Designing a nanobody against an archaeal PIN domain-containing protein

A tyrosine on a loop, between a glycine and a helix rich in acidic residues, marks the site considered here. The target is a PIN domain-containing protein from Archaea, and the binder is a nanobody.

Target sequence: MKIVLPDTNIILWTFNGGIDFREAIARVAPDYEIKIPTCVINELKKLKTKQSIAALAFCSKIKSIDIGVGYADDLLIESAKKGYLIATNDKEILLSLKKNGIKALRIREKNKLIMMEN

Starting nanobody: QVQLVESGGALVQPGGSLRLSCAASGFTFDYDLMSWYRQAPGKEREWVAAIDLDSGSTSYEDSVKGRFTISRDDARNTVYLQMNSLKPEDTAVYYCARLTIDRFLKRRYWGQGTQVTVSS

The structures and binding effects described here come from prediction, and none has been measured. Residues are numbered sequentially along each chain, without an antibody numbering scheme.

At the start, the nanobody's CDR3 loop lies against that tyrosine, target Y71, while CDR1 and CDR2 meet the preceding G70 and V69. Framework residues Y37 and W47 rest on the acidic helix. Each variant is compared with its parent, the best design so far.

Problem. What happens when the binder receives two alanines, S57->A in CDR2 and L99->A in CDR3?

Solution. The variant ranks higher and becomes the parent. A57 rests against target V69, which the serine only grazes, and A99 still meets target Y71 despite its smaller size. Binder S59 loses contact with target G68. A methyl group may suit the valine and leave the tyrosine more room, but the two effects cannot be separated.

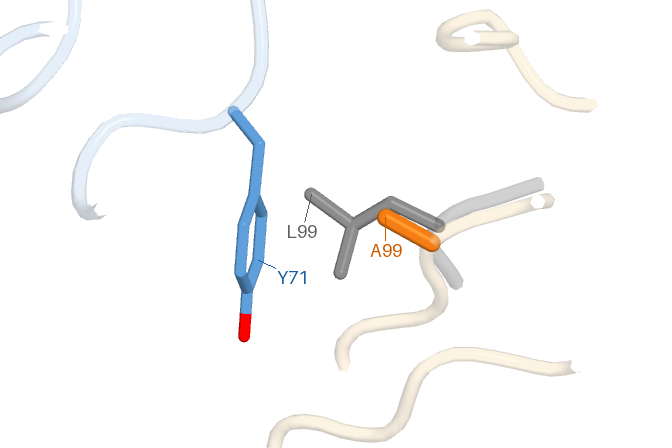
L99->A is shown beside target Y71, with the old side chain gray, the new one orange and the target blue. The close-ups each come from a single predicted structure, whose polar contacts are dashed; the description keeps to bonds found in a majority of the models.

Problem. How does L33->W in CDR1 fare alongside R108->G in CDR3?

Solution. Predicted affinity is lower, so the parent stays. Tryptophan keeps the contact with target G70 and reaches Y71, but glycine gives up the arginine's packing against Y71 and its salt bridge to target D74. The binder shifts, and its K106 trades target E43 for E92. The added ring may not repay what the arginine supplies.

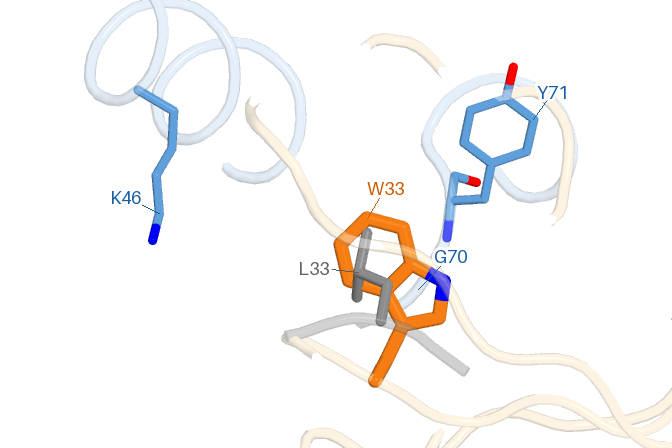
L33->W is shown with target K46, G70 and Y71.

Problem. What follows from exchanging two aspartates, with D32->K in CDR1 and D52->S in CDR2?

Solution. The pair is expected to hurt greatly and is dropped. In the parent, D32 has no consistent partner and D52 lies against target V69. The variant cannot be placed reliably, so its contacts are unknown. One possible cause is the loss of negative charge near target K46, which pairs with D32 in the starting design.

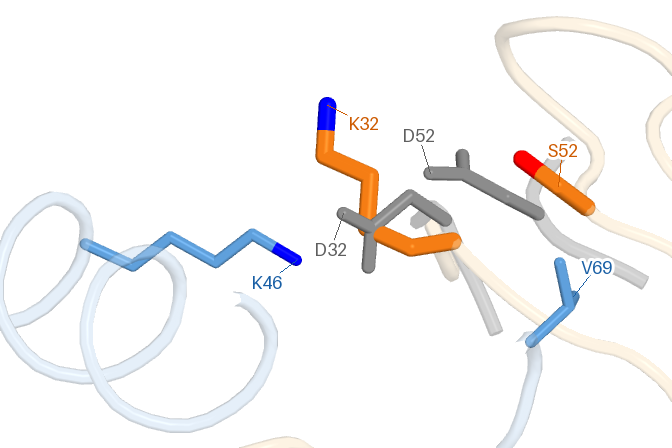
D52->S and D32->K appear with target K46 and V69.

Problem. Suppose the replacements are D52->Q and R108->I. Which way does the prediction move?

Solution. The modelled interface deteriorates, and the parent is kept. Glutamine only brushes target V69, while isoleucine retains neither of the arginine's contacts with target Y71 and D74. An uncharged side chain seems ill suited to serving both a ring and a carboxylate, though either replacement could contribute.

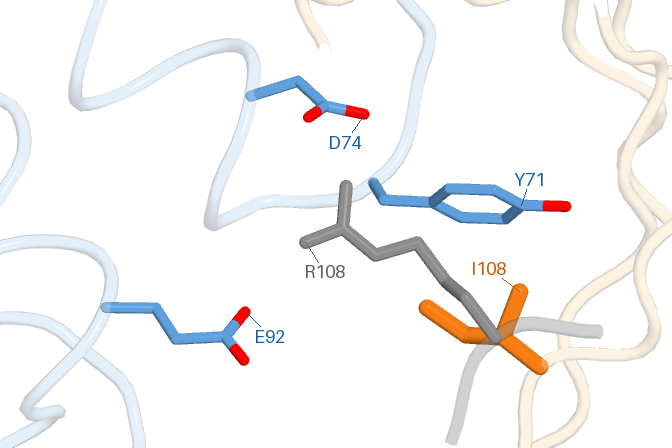
R108->I is drawn with target Y71, D74 and E92.

Problem. What is the effect of D32->Q together with S59->L in CDR2?

Solution. Predicted affinity is far lower, and neither replacement is kept. The parent's S59 sits against target V69 and forms a hydrogen bond to its backbone, which a leucine side chain cannot do. That may matter, but the variant has no dependable structure, and it also removes the charge at binder position 32.

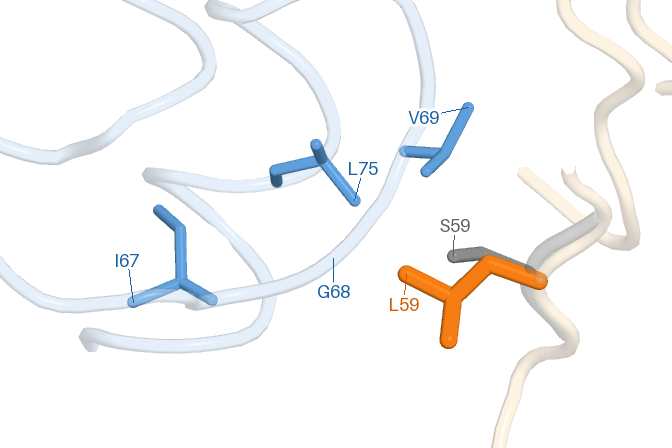
S59->L is shown with target I67, G68, V69 and L75, the variant laid onto the parent's pose.

Problem. What do two rings bring, through A50->F in CDR2 and R108->H?

Solution. This variant ranks lower and is set aside. Phenylalanine turns glancing contacts into packing along target V69, G70 and Y71, and binder Y31, D52 and D54 gain contacts with target K46. Histidine keeps Y71 but loses the D74 salt bridge. Binder L33, E44 and W47 also part from target G70, K99 and D74, respectively, so the losses appear to outweigh the gains.

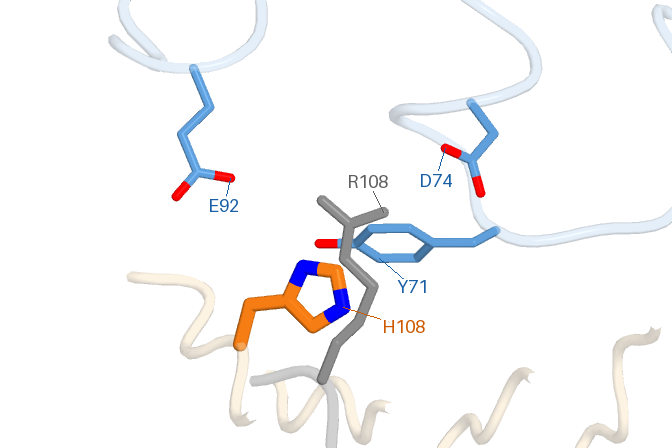
R108->H appears with target Y71, D74 and E92.

Problem. How does the complex respond to L33->R with I101->Y in CDR3?

Solution. The pair is predicted to destabilize it severely, so the parent stands. In the parent, L33 covers target G70, and I101 lies against target E43, K46 and L47. Both replacements put polar groups where hydrocarbon sits, and these may be costly to bury. Without a reliable placement, the cause stays open.

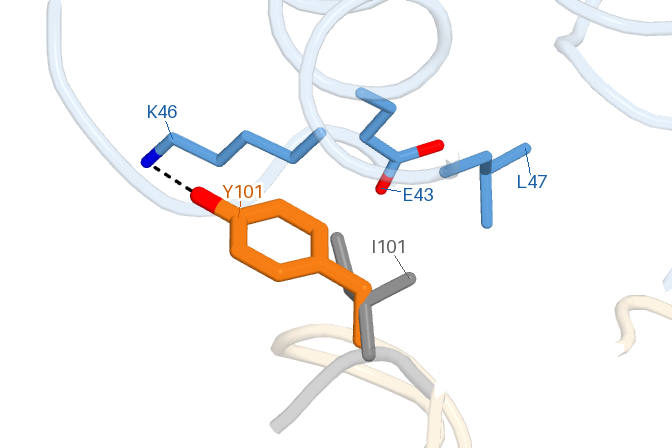
I101->Y is drawn with target E43, K46 and L47.

Problem. What about trimming two side chains, with S59->A and I101->V?

Solution. The variant ranks far lower and is discarded. Its position on the target is uncertain, leaving only chemistry to reason from. Alanine lacks the hydroxyl that can bond to the backbone of target V69, and valine offers less surface to target E43, K46 and L47. Either loss could be responsible.

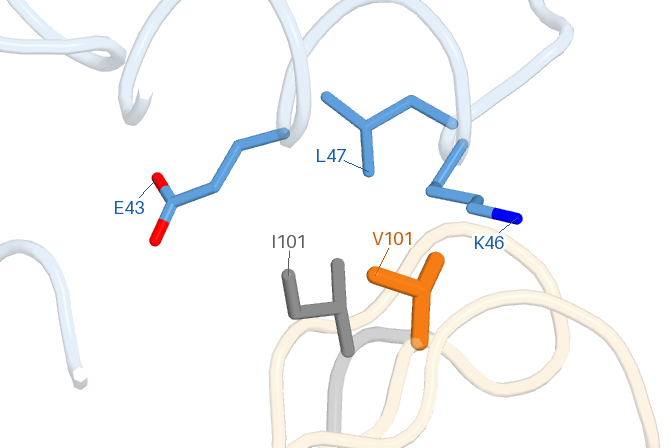
I101->V is shown with target E43, K46 and L47.

Problem. Where do L33->I in CDR1 and L105->S in CDR3 lead?

Solution. The modelled interface improves, and this is the new parent. Isoleucine covers target G70 as leucine does, position 105 has no lasting target contact before or after, and binder A57 eases away from target V69. These contacts do not explain the gain. Serine may simply suit a position outside the interface better than a greasy leucine.

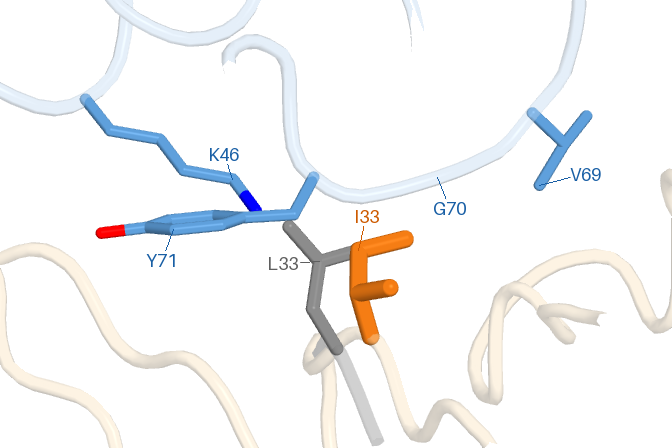
L33->I appears with target K46, V69, G70 and Y71.

Problem. What if A57->S restores the original serine, while R103->G removes a CDR3 side chain?

Solution. Predicted affinity is about the same, and the parent is retained. Serine rests on target V69, which the alanine now only grazes. Position 103 skims the target around L47 as either arginine or glycine, and binder K106 adds packing against target E43. Unless their effects cancel, neither replaced side chain seems essential.

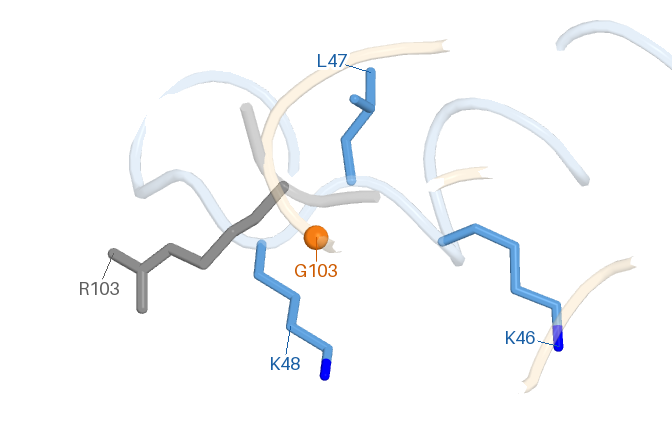
R103->G is drawn with target K46, L47 and K48.

Problem. How do two branched hydrocarbons fare, T58->V in CDR2 and R103->I?

Solution. The ranking is essentially unchanged, so neither is carried forward. Valine, like threonine, hardly reaches target V69. I103 settles against target L47, but binder I101 loses that same contact, and binder K106 switches its salt bridge from target E43 to D90. The contacts look redistributed, with little added.

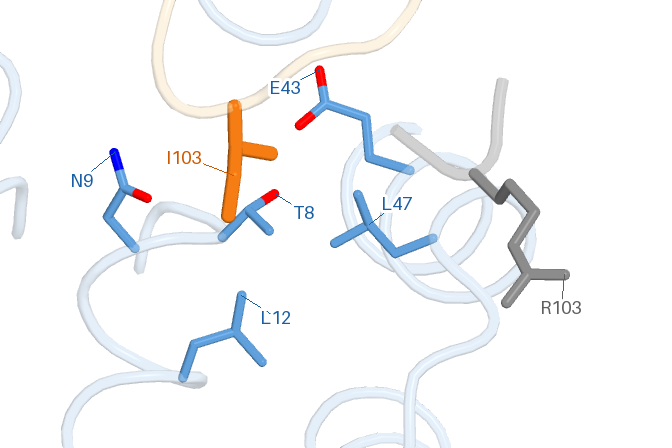
R103->I is shown with target T8, N9, L12, E43 and L47, the parent laid onto the variant's pose.

Problem. What comes of exchanging two charges for aromatic rings, with D52->F and R108->Y?

Solution. The replacements are expected to hurt badly, and the parent stays. Its D52 only brushes target V69, whereas R108 lies on target Y71 and now pairs with both D73 and D74. Tyrosine cannot supply those salt bridges, a plausible cause of the drop. No trustworthy structure emerges, however, and the phenylalanine may share the blame.

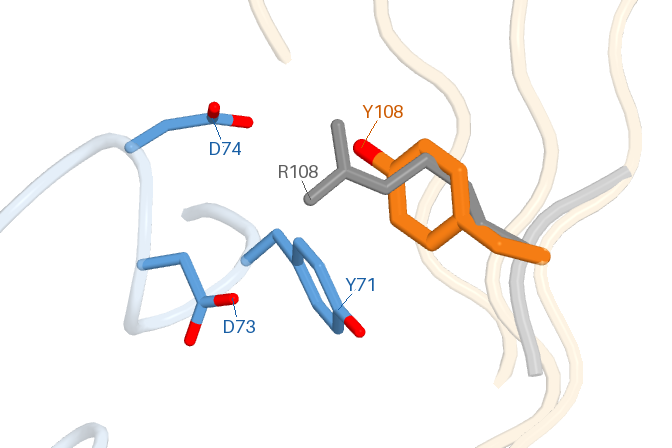
R108->Y appears with target Y71, D73 and D74, the variant laid onto the parent's pose.

Problem. Take D52->N together with I101->F. What does the prediction say?

Solution. The pair is predicted to stabilize the complex, and the variant becomes the parent. Asparagine grazes target V69 just as aspartate does. Phenylalanine keeps target E43 and K46 but gives up L47. In CDR1, binder Y31 gains packing against target N42 and E43, and binder D30 gains a backbone hydrogen bond to K46. A flat, nonpolar ring may suit the hydrocarbon stems of E43 and K46, though its share of the gain is not isolated.

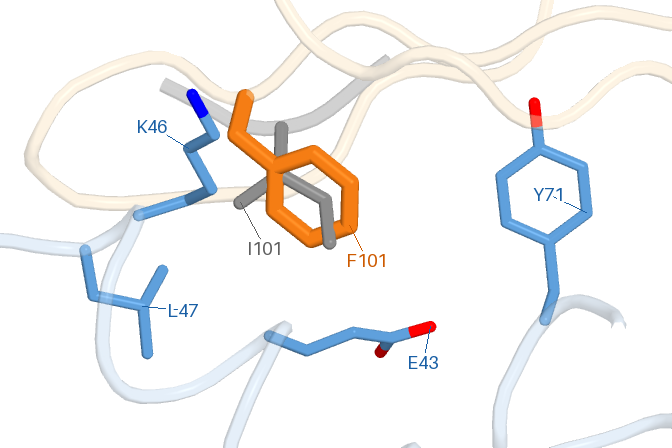
I101->F is drawn with target E43, K46, L47 and Y71.

Problem. How does S59->M fare in the company of R103->K?

Solution. The modelled interface deteriorates sharply, and the variant is dropped. Methionine touches more of the target, spanning G68, V69 and L75, but forfeits the hydrogen bond to the V69 backbone. Lysine loses the arginine's faint contacts, and binder Y31 and W47 part from target E43 and L75, respectively. As with leucine and alanine at position 59, the missing hydroxyl is a likely contributor.

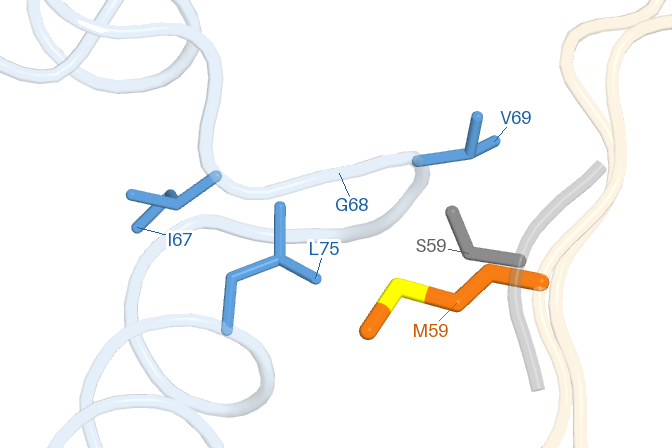
S59->M is shown with target I67, G68, V69 and L75.

Problem. What happens if a CDR3 ring moves over by one position, through R103->F and F104->V?

Solution. Predicted affinity is lower, and the parent remains. F103 lies against target E43 and K46, but V104 lacks the old ring's contact with target T49. Binder D30 loses its hydrogen bond to K46, and binder Y31 leaves target N42 and E43. The new ring may be competing with CDR1 for the same patch.

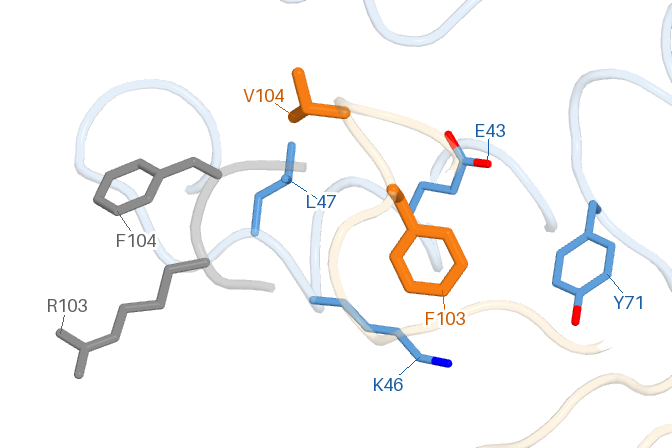
R103->F and F104->V appear with target E43, K46, L47 and Y71, the parent laid onto the variant's pose.

Problem. What results from Y31->R in CDR1 combined with R108->N?

Solution. The variant ranks far lower and is not kept. Neither new side chain holds a target contact. Gone are the tyrosine's packing against target N42, E43, K46 and Y71, and the arginine's hold on target Y71, D73 and D74. Binder D30, S35 and K106 also lose contacts, which suggests that the damage spreads beyond the replaced positions.

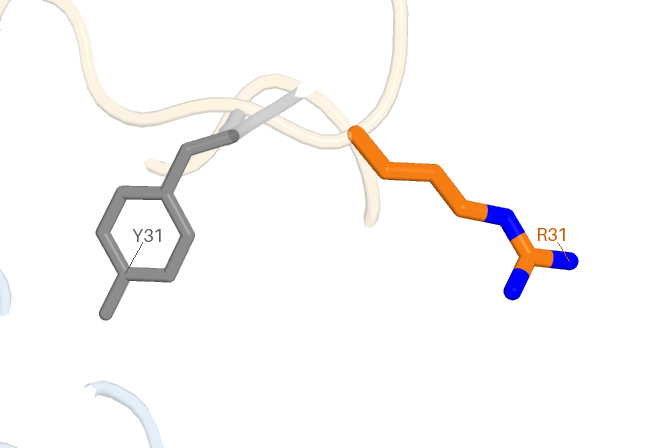
Y31->R is shown with the parent laid onto the variant's pose and no target residue near enough to draw.

The best design overall carries L33->I, D52->N, S57->A, L99->A, I101->F and L105->S. It ranks far higher than the start, and its interface is predicted with confidence.

Final nanobody: QVQLVESGGALVQPGGSLRLSCAASGFTFDYDIMSWYRQAPGKEREWVAAINLDSGATSYEDSVKGRFTISRDDARNTVYLQMNSLKPEDTAVYYCARATFDRFSKRRYWGQGTQVTVSS

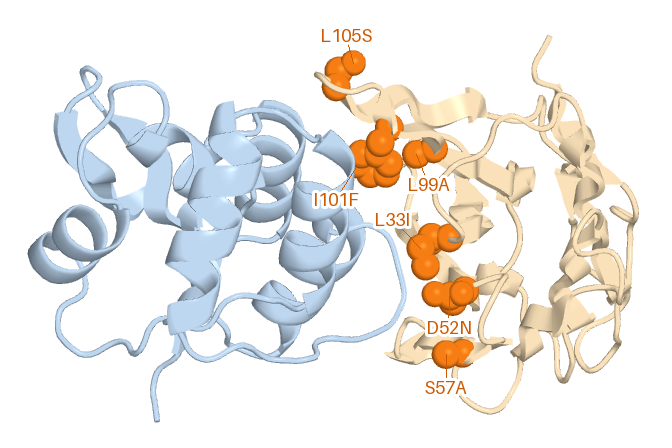
The whole final complex has the target pale blue, the binder pale orange and the side chains that differ from the start as orange spheres.

What, then, does this target want? The predictions favor a binder that surrounds target Y71, here with Y31, I33, S35, a small A99 and R108. They favor positive charge toward the nearby acids, with R108 pairing with target D73 and D74, and K106 with target E43 and D73. They also favor a serine at 59 for the backbone of target V69, and rings at 31, 101 and 104 along the target stretch from N42 to T49. Binder Y37 and W47 on the acidic helix, and E44 and D62 paired with target K99 and K82, complete the interface, though no variant tests them.

The predictions argue against replacing binder R108, S59 or D32, since every variant that does so ranks lower, albeit always with a second replacement. Positions 57, 58 and 103 appear more tolerant, provided CDR1 keeps its contacts. Extra packing is not favored when it comes at the price of the R108 salt bridges or the S59 hydrogen bond.